# Fitting a nanobody to a Vibrio NADH-quinone reductase subunit

This site asks a binder to cover greasy side chains while accommodating the charges scattered among them. Leucines, valines and aromatic rings lie alongside glutamates, lysine and arginine, and burying a charge without a partner is costly. The target is Na(+)-translocating NADH-quinone reductase subunit B from Vibrio, or possibly one domain of it.

Target sequence: MELLIESLEGDIYLAYQVQGTHKAPLRDQHNNPRTFRSLEQVREHCSGENYQSASLLQATAYDEMCGFGESERNATVMNLNWF

Starting nanobody: QVQLQESGGGLVQTGGSLRLSCKASGRNFVTVIVAWSRQAPGKQREFVASINDLTGGTYYSGSVKGRFTVSRDNAKETVYLQMNDLKPEDSAVYYCAALVVIFSGGSAERKLYWGRGTQVTVSS

The two are predicted to dock like this:
């Protein structure tokens, strides 16, 4: 099981559990996608879980898809080395 | 390795509808953004619509807004482009592109893939 973290604007993070090709957001007690205010909050929330990796995806991918003609490089996901 | 395959193209009359599909296949990957682009002969490729597969956010070019809808079926790993009220100027090869995250050996990589395209022809 992999942990994928998405950085959004306004210093907000979403976290996803990934199994194979399936993804599911981590949810709050009201079954809404949970937001985090830091990577450390995500790490603390996920401690003791059986993750193989944690990776951070930054929110720059939209410009590559919607800008047209700007697909000039492969960008890497940041591996956090938490697990 | 991830592969994208478009389908659903064809010939349709003005005012008609088509639904394009883009299916991503492979192992240990997730899609982040899927976009549709199109290219008519002698023209530059242009953006049509996109969906952020993590947040569900959608975006449309002005020329298709209100007529086209992008959506996703997470169970089938498929993104759709519903095209309504088609016009002759919508005739083009339609491409899907996907920004994905691939997981391998305890690490992850972000990559962009393009499909081969599917022809849409709108007759008057």
């Amino acid at each position: 099981m992999e942990l994928l973290i998405e950085s959004l604007e306004g210093d907000i993070y979403l976290a996803y559990q990934v199994q194979g090709t399936h993804k599911a957001p981590l949810r709050d007690q009201h079954n809404n996608p949970r937001t985090f205010r830091s990577l450390e909050q995500v790490r603390e929330h996920c401690s003791g879980e059986n993750y193989q990796s944690a990776s951070l995806l930054q929110a720059t991918a939209y410009d590559e898809m919607c800008g047209f003609g700007e697909s000039e490089r492969n960008a890497t996901v940041m591996n956090l080395n938490w697990f | 390795q991830v592969q994208l395959q478009e389908s659903g193209g064809g010939l349709v009359q003005t005012g008609g509808s088509l639904r394009l599909s883009c299916k991503a296949s492979g192992r240990n990957f997730v899609t982040v953004i899927v976009a549709w682009s199109r290219q008519a002969p002698g023209k530059q490729r242009e953006f049509v619509a996109s969906i952020n597969d993590l947040t569900g956010g959608t975006y449309y070019s002005g020329s298709v807004k209100g007529r086209f809808t992008v959506s996703r079926d997470n169970a089938k790993e498929t993104v759709y482009l519903q095209m309504n009220d088609l016009k002759p100027e919508d005739s083009a090869v339609y491409y899907c592109a996907a920004l994905v995250v691939i997981f391998s050996g305890g690490s992850a990589e972000r990559k962009l893939y393009w499909g081969r395209g599917t022809q849409v022809t709108v007759s008057s």

Every structure and binding outcome here comes from computation rather than experiment. Numbering is sequential along each chain, not by an antibody scheme, and residues belong to the binder unless labelled as the target's. Each trial modifies the working design, meaning the best one so far.

## CDR2 and its neighbouring loops

Trial 1 combines N28L and K111L. Asn28 in CDR1 grazes target Gly20 and Thr21, while Lys111 in CDR3 has no lasting partner. The variant is predicted to be a weaker binder than the working design and is dropped. It cannot be placed reliably on the target, so contacts do not explain the loss.

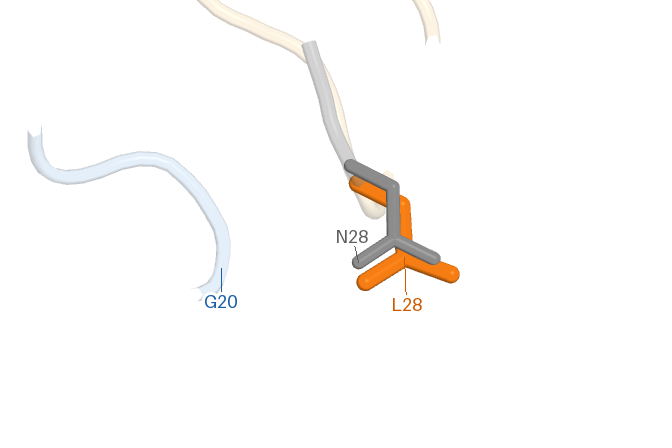
N28L beside target Gly20, with the old side chain gray, the new one orange and the target blue. Dashes in these pictures mark polar contacts in a single prediction; the text counts only contacts that most of the models share.

Trial 2 makes L54P, Y59I and V101F. Leu54 in CDR2 rests against target Glu6, Tyr16 and Lys23, with a backbone hydrogen bond to that tyrosine. Tyr59 only brushes target Tyr62, as Val101 does target Val77. The computed binding call is a large loss, and the set is discarded. No dependable pose emerges. Proline restricts the backbone and lacks an amide hydrogen, so it may disrupt CDR2, though its effect is not isolated.

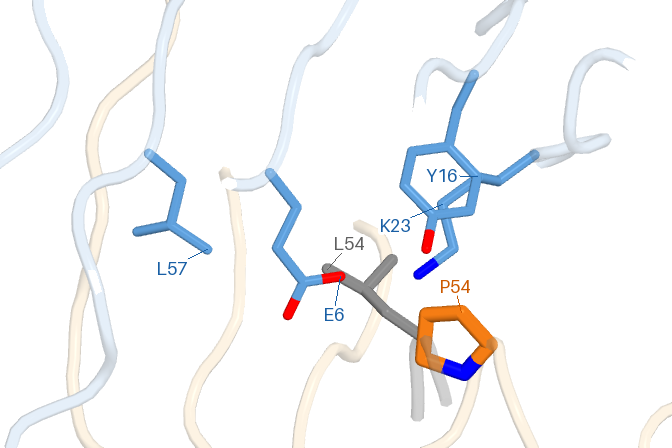
L54P with target Glu6, Tyr16, Lys23 and Leu57.

Trial 3 brings D53F, Y59L and K111L. Of the old residues, only Asp53 is firmly engaged, in a salt bridge to target Lys23. When these substitutions are introduced, the modelled complex is weaker, so none stays. Its geometry is uncertain, but phenylalanine cannot form that salt bridge, which is one plausible cost.

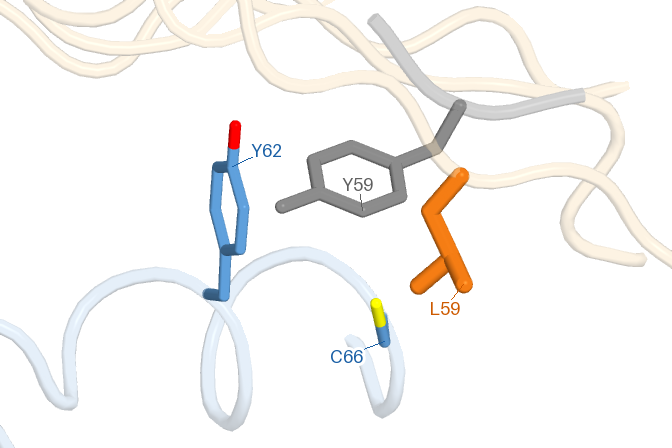
Y59L with target Tyr62 and Cys66.

Trial 4 pairs A35M, at a CDR1 residue just reaching target Met65, with L54Q, at the leucine against target Tyr16. Benchmarked against the working design, the variant ranks lower for predicted binding and is set aside. Its placement is unresolved. Polar glutamine may suit the leucine's niche poorly, or methionine may crowd its surroundings.

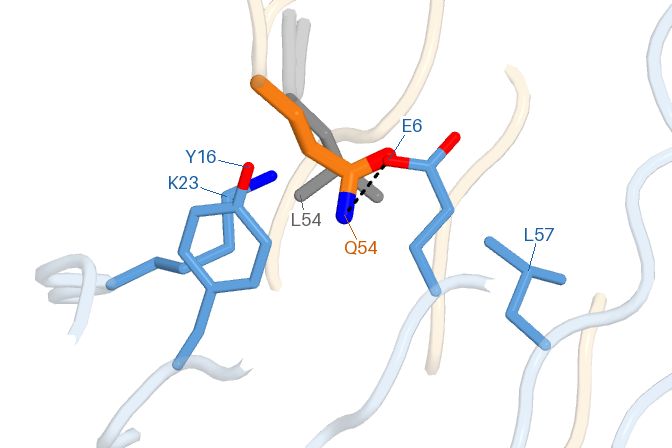
L54Q among target Glu6, Tyr16, Lys23 and Leu57.

Trial 5 joins L54F and Y59I in CDR2 with F103Y in CDR3, where Phe103 lies on target Glu2 and Val18. Relative to the working design, the variant is expected to bind worse and is not kept. With no trustworthy pose, a bulky ring at 54 and a buried hydroxyl at 103 are only possible causes.

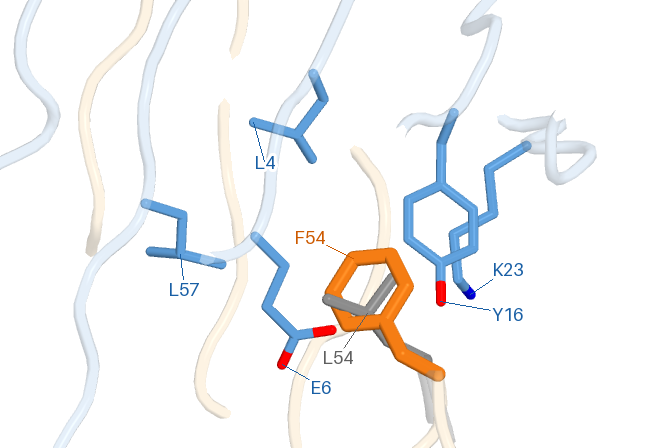
L54F with target Leu4, Glu6, Tyr16 and Lys23.

Trial 6 tests Y59F and L99Y. Tyr59 skims target Tyr62, and Leu99 in CDR3 leans on target Met65. With both included, the binder is predicted to track the working design closely, and neither is adopted. Phe59 now meets target Met65 and Tyr99 meets target Phe68, apparently an even trade of hydrophobic contacts.

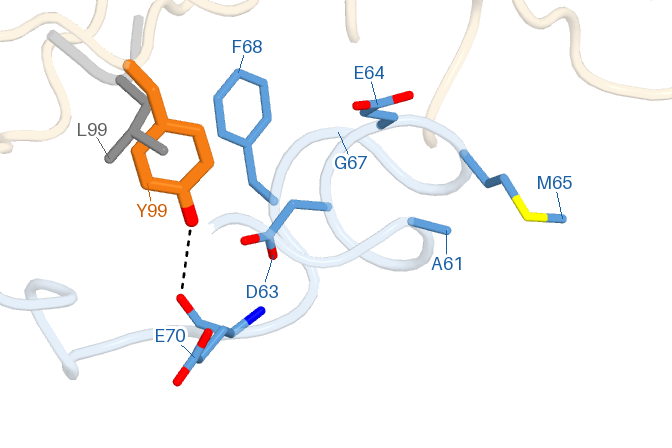
L99Y near target Glu64, Met65, Gly67 and Phe68.

Trial 7 makes F29W, D53N and L54F, altering Phe29's contact with target Thr21, Asp53's salt bridge and Leu54's packing. This variant is a weaker predicted binder, so the starting sequence remains the working design. The model settles on no clear arrangement. Losing the aspartate's charge may matter, but so may either larger side chain.

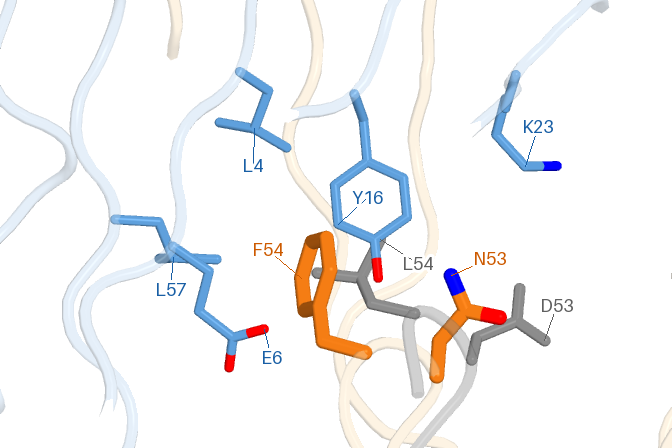
L54F and D53N with target Glu6, Tyr16 and Lys23.

## CDR3 along the target strand

Trial 8 introduces V32A, E109S and R110P. Val32 in CDR1 contacts target Leu57, and Glu109 has no steady partner. Arg110 forms a salt bridge with target Glu64 and lies against target Ala75 and Thr76. The computed call is a gain, and all three enter the working design.

Pro110 now sits on target Thr76 and Val77, while Ala32 grazes target Leu57 and Ser109 grazes target Val77. Elsewhere, Leu99 picks up target Ala75 and Phe103 picks up target Leu4. The smaller residues may let the loops settle more closely, but none can be credited alone.

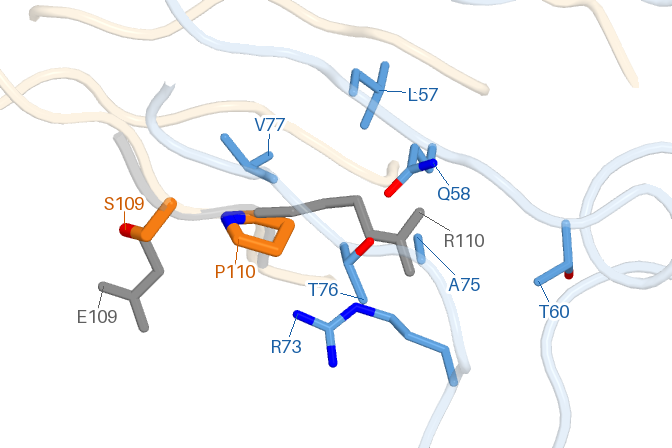
R110P and E109S with target Leu57, Ala75, Thr76 and Val77.

Trial 9 applies P110R, replacing the proline on target Thr76 and Val77, and K111A, shortening an unengaged lysine. With these introduced, the modelled complex is about as tight as before, and the working design stands. Arg110 contacts target Ala75 and Val77 and hydrogen-bonds to the former's backbone. Ala111 stays unengaged, and Val101 loses target Leu57. Unless K111A masks a cost, proline itself seems unnecessary for the preceding gain.

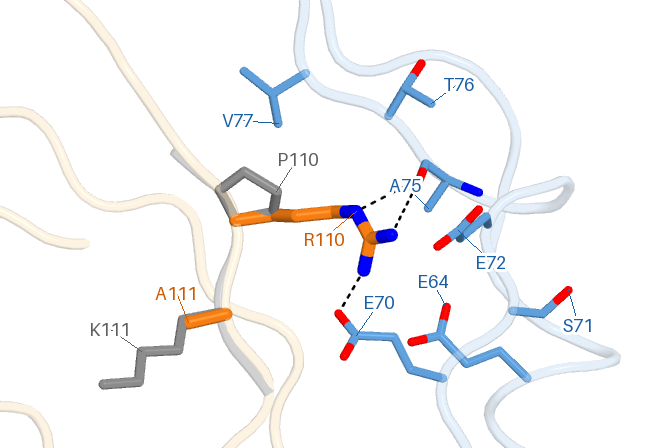
P110R and K111A near target Glu64, Ala75, Thr76 and Val77.

## CDR1 and CDR3 packing

Trial 10 combines T31W, A98Q and L112I. Thr31 lightly touches target Lys23, and Ala98 just reaches target Phe68, against which Leu112 packs. Compared with the working design, the variant ranks lower for computed binding and is dropped. Trp31 spreads over target Leu4, Glu6, Tyr16, Lys23 and Leu57, Ile112 meets target Met65, and Gln98 finds no partner. But the binder shifts: Phe29 leaves target Thr21, Leu54 leaves target Glu6, and Asp53 loses its salt bridge. Tryptophan may be competing for surface that CDR2 already uses.

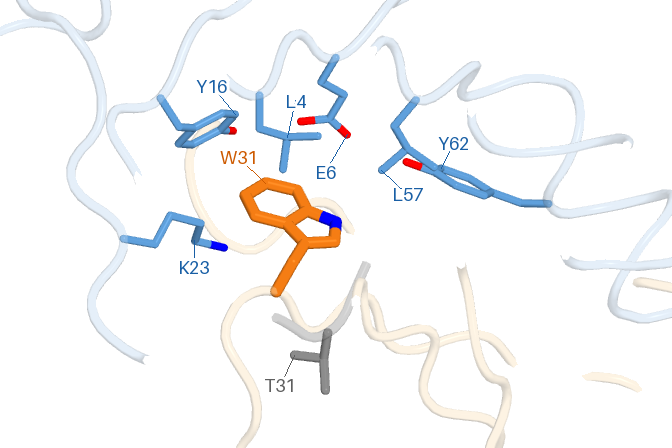
T31W with target Leu4, Glu6, Tyr16, Lys23 and Leu57.

Trial 11 makes F29W alone, enlarging the ring on target Thr21. It is predicted to bind worse than the working design, so Phe29 stays. Tryptophan touches the same threonine, and the contacts leave the loss unexplained.

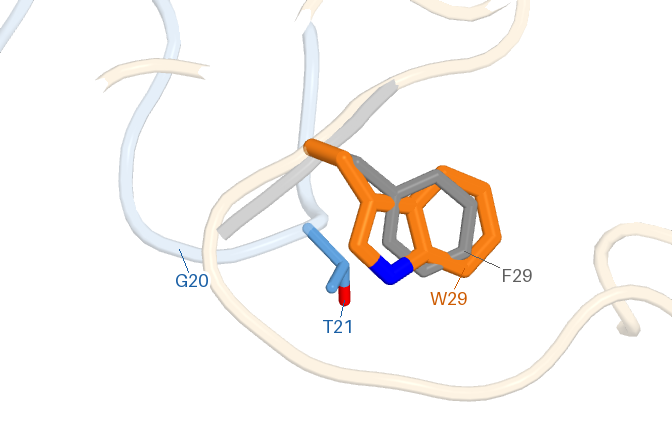
F29W beside target Gly20 and Thr21.

Trial 12 makes P110L alone, at the proline facing target Thr76 and Val77. As long as it is included, the binder is expected to outbind the working design, and it is carried forward. Leu110 keeps both contacts and adds target Leu57 and Ala75. Leu54 gains target Leu4, although Leu99 releases target Ala75 and Val101 releases target Leu57. Leucine probably fills this largely nonpolar patch better than compact proline or charged arginine.

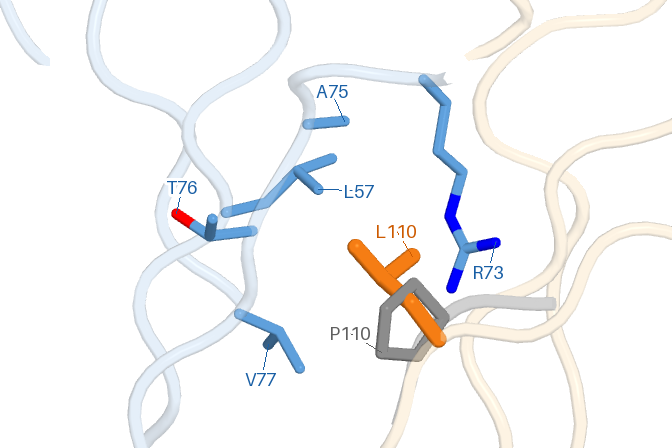
P110L with target Leu57, Ala75, Thr76 and Val77.

Trial 13 pairs A32L with F103R. Ala32 scarcely reaches target Leu57, whereas Phe103 covers target Glu2, Leu4 and Val18. The variant is a far weaker predicted binder and is discarded. No reliable pose results. Arginine may bring charge onto a mostly greasy patch despite the nearby glutamate, and leucine may overfill position 32.

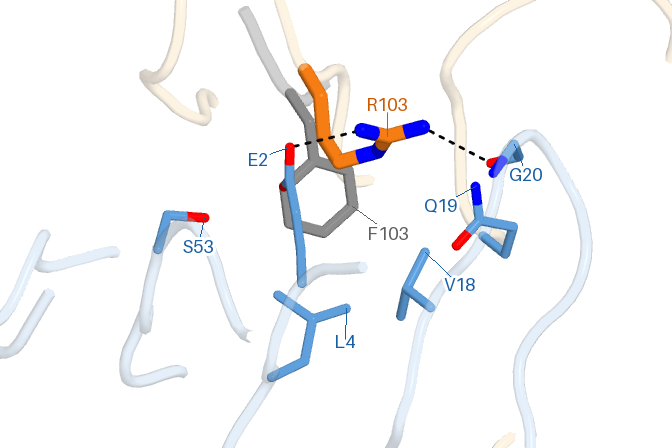
F103R near target Glu2, Leu4 and Val18.

## CDR2 and CDR3 across the target's strands

Trial 14 makes L54K and S107L. Leu54 contacts target Leu4, Glu6, Tyr16 and Lys23, while Ser107 brushes target Asn79. The predicted binding call is a large loss, and neither is kept. Lys54 forms a salt bridge with target Glu6 and touches target Leu8, but gives up leucine's other contacts, including the backbone hydrogen bond. Asn52 also loses its hydrogen bond to target Glu6. Leu107 packs against target Asn79 and Val101 regains target Leu57, yet the gains apparently cannot repay the disruption around CDR2.

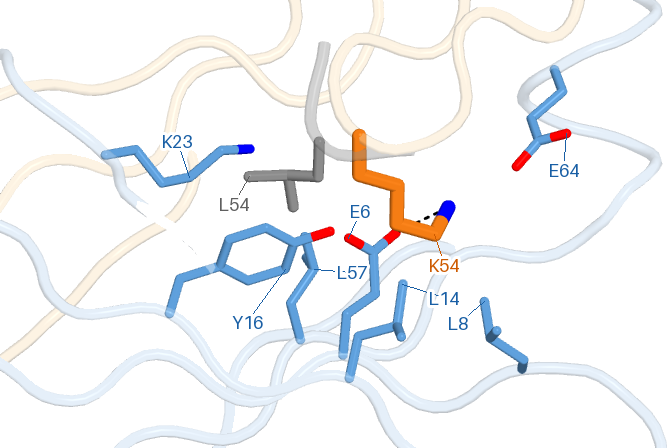
L54K with target Glu6, Leu8, Tyr16 and Lys23.

Trial 15 combines T55N and K111A. Thr55 lies loosely by target Glu6, Leu8, Leu14 and Tyr16, and Lys111 now grazes target Arg73. When both are introduced, the modelled complex is tighter, and they join the working design. Asn55 hydrogen-bonds to target Glu6, while Ala111 remains marginal. The new bond may help, as may removing a positive charge near target Arg73; the trial does not separate them.

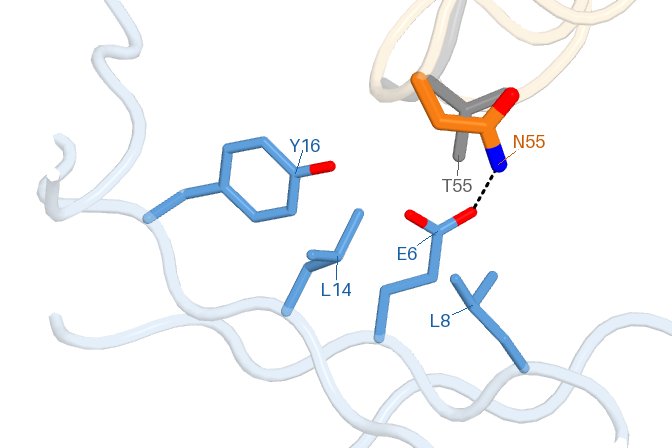
T55N with target Glu6, Leu8, Leu14 and Tyr16.

Trial 16 introduces N52V, A108D and L112E. Asn52 hydrogen-bonds to target Glu6 and Glu64, Ala108 has a backbone hydrogen bond to target Asn79, and Leu112 rests on target Phe68. Benchmarked against the working design, the variant ranks far lower for predicted binding and is dropped. Val52 meets target Tyr62, Asp108 adds a hydrogen bond to target Ser55, and Glu112 stays on target Phe68. The binder shifts, parting Ile33 from target Asp63 and Glu64, and Ser50 from that glutamate's backbone. Losing Asn52's bonds and pressing a charge against a ring are both plausible costs.

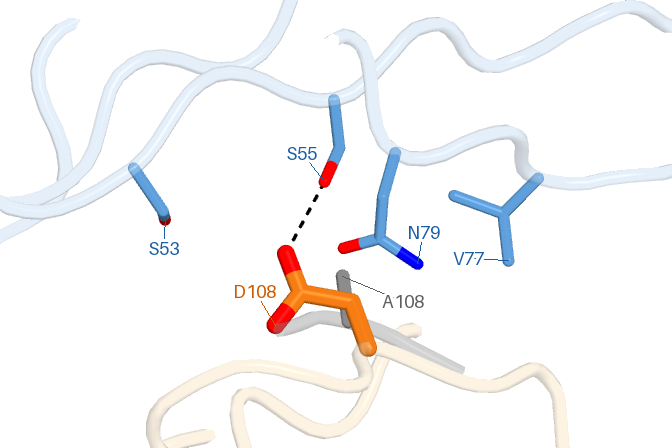
A108D with target Ser53, Ser55, Val77 and Asn79.

Trial 17 tests N55R and V101W, where Asn55 bonds to target Glu6 and Val101 contacts target Leu4. Relative to the working design, the variant is expected to bind far worse and is rejected. Its position on the target is uncertain, so crowding by either larger side chain remains a guess.

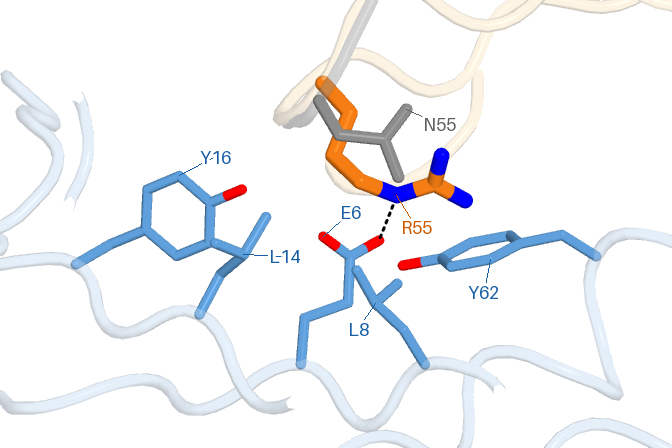
N55R near target Glu6, Leu8, Leu14 and Tyr16.

## The whole interface

The best design carries V32A, T55N, E109S, R110L and K111A, and its predicted binding is far better than the start's.

Final sequence: QVQLQESGGGLVQTGGSLRLSCKASGRNFVTAIVAWSRQAPGKQREFVASINDLNGGTYYSGSVKGRFTVSRDNAKETVYLQMNDLKPEDSAVYYCAALVVIFSGGSASLALYWGRGTQVTVSS

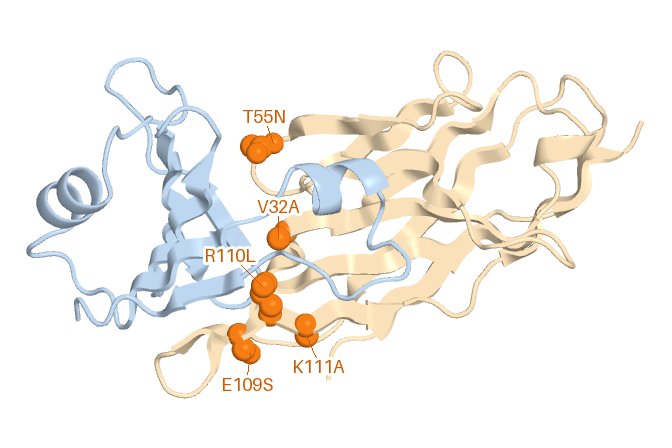
The final complex, with the target pale blue, the binder pale orange and substituted side chains as orange spheres.

The predictions favor a CDR2 with leucine at 54, against target Leu4 and Tyr16, flanked by short polar residues: Asn52 and Asn55 for target Glu6, and Asp53 for target Lys23. Every variant replacing Leu54 or Asp53 fares worse, although each also carries other substitutions.

In CDR3, they favor leucine at 110 for the patch around target Leu57 and Val77, the only gain traced to a single substitution. Phe103 covers target Leu4 and Val18, while Ile33, Leu99, Leu112 and Trp114 give target Phe68 nonpolar company. In CDR1, phenylalanine is preferred to tryptophan at 29, and the best design keeps 32 small.

They generally disfavor putting charges on hydrophobic contacts, adding tryptophan at 29, 31 or 101, and gaining new contacts at the expense of CDR2's existing packing and hydrogen bonds.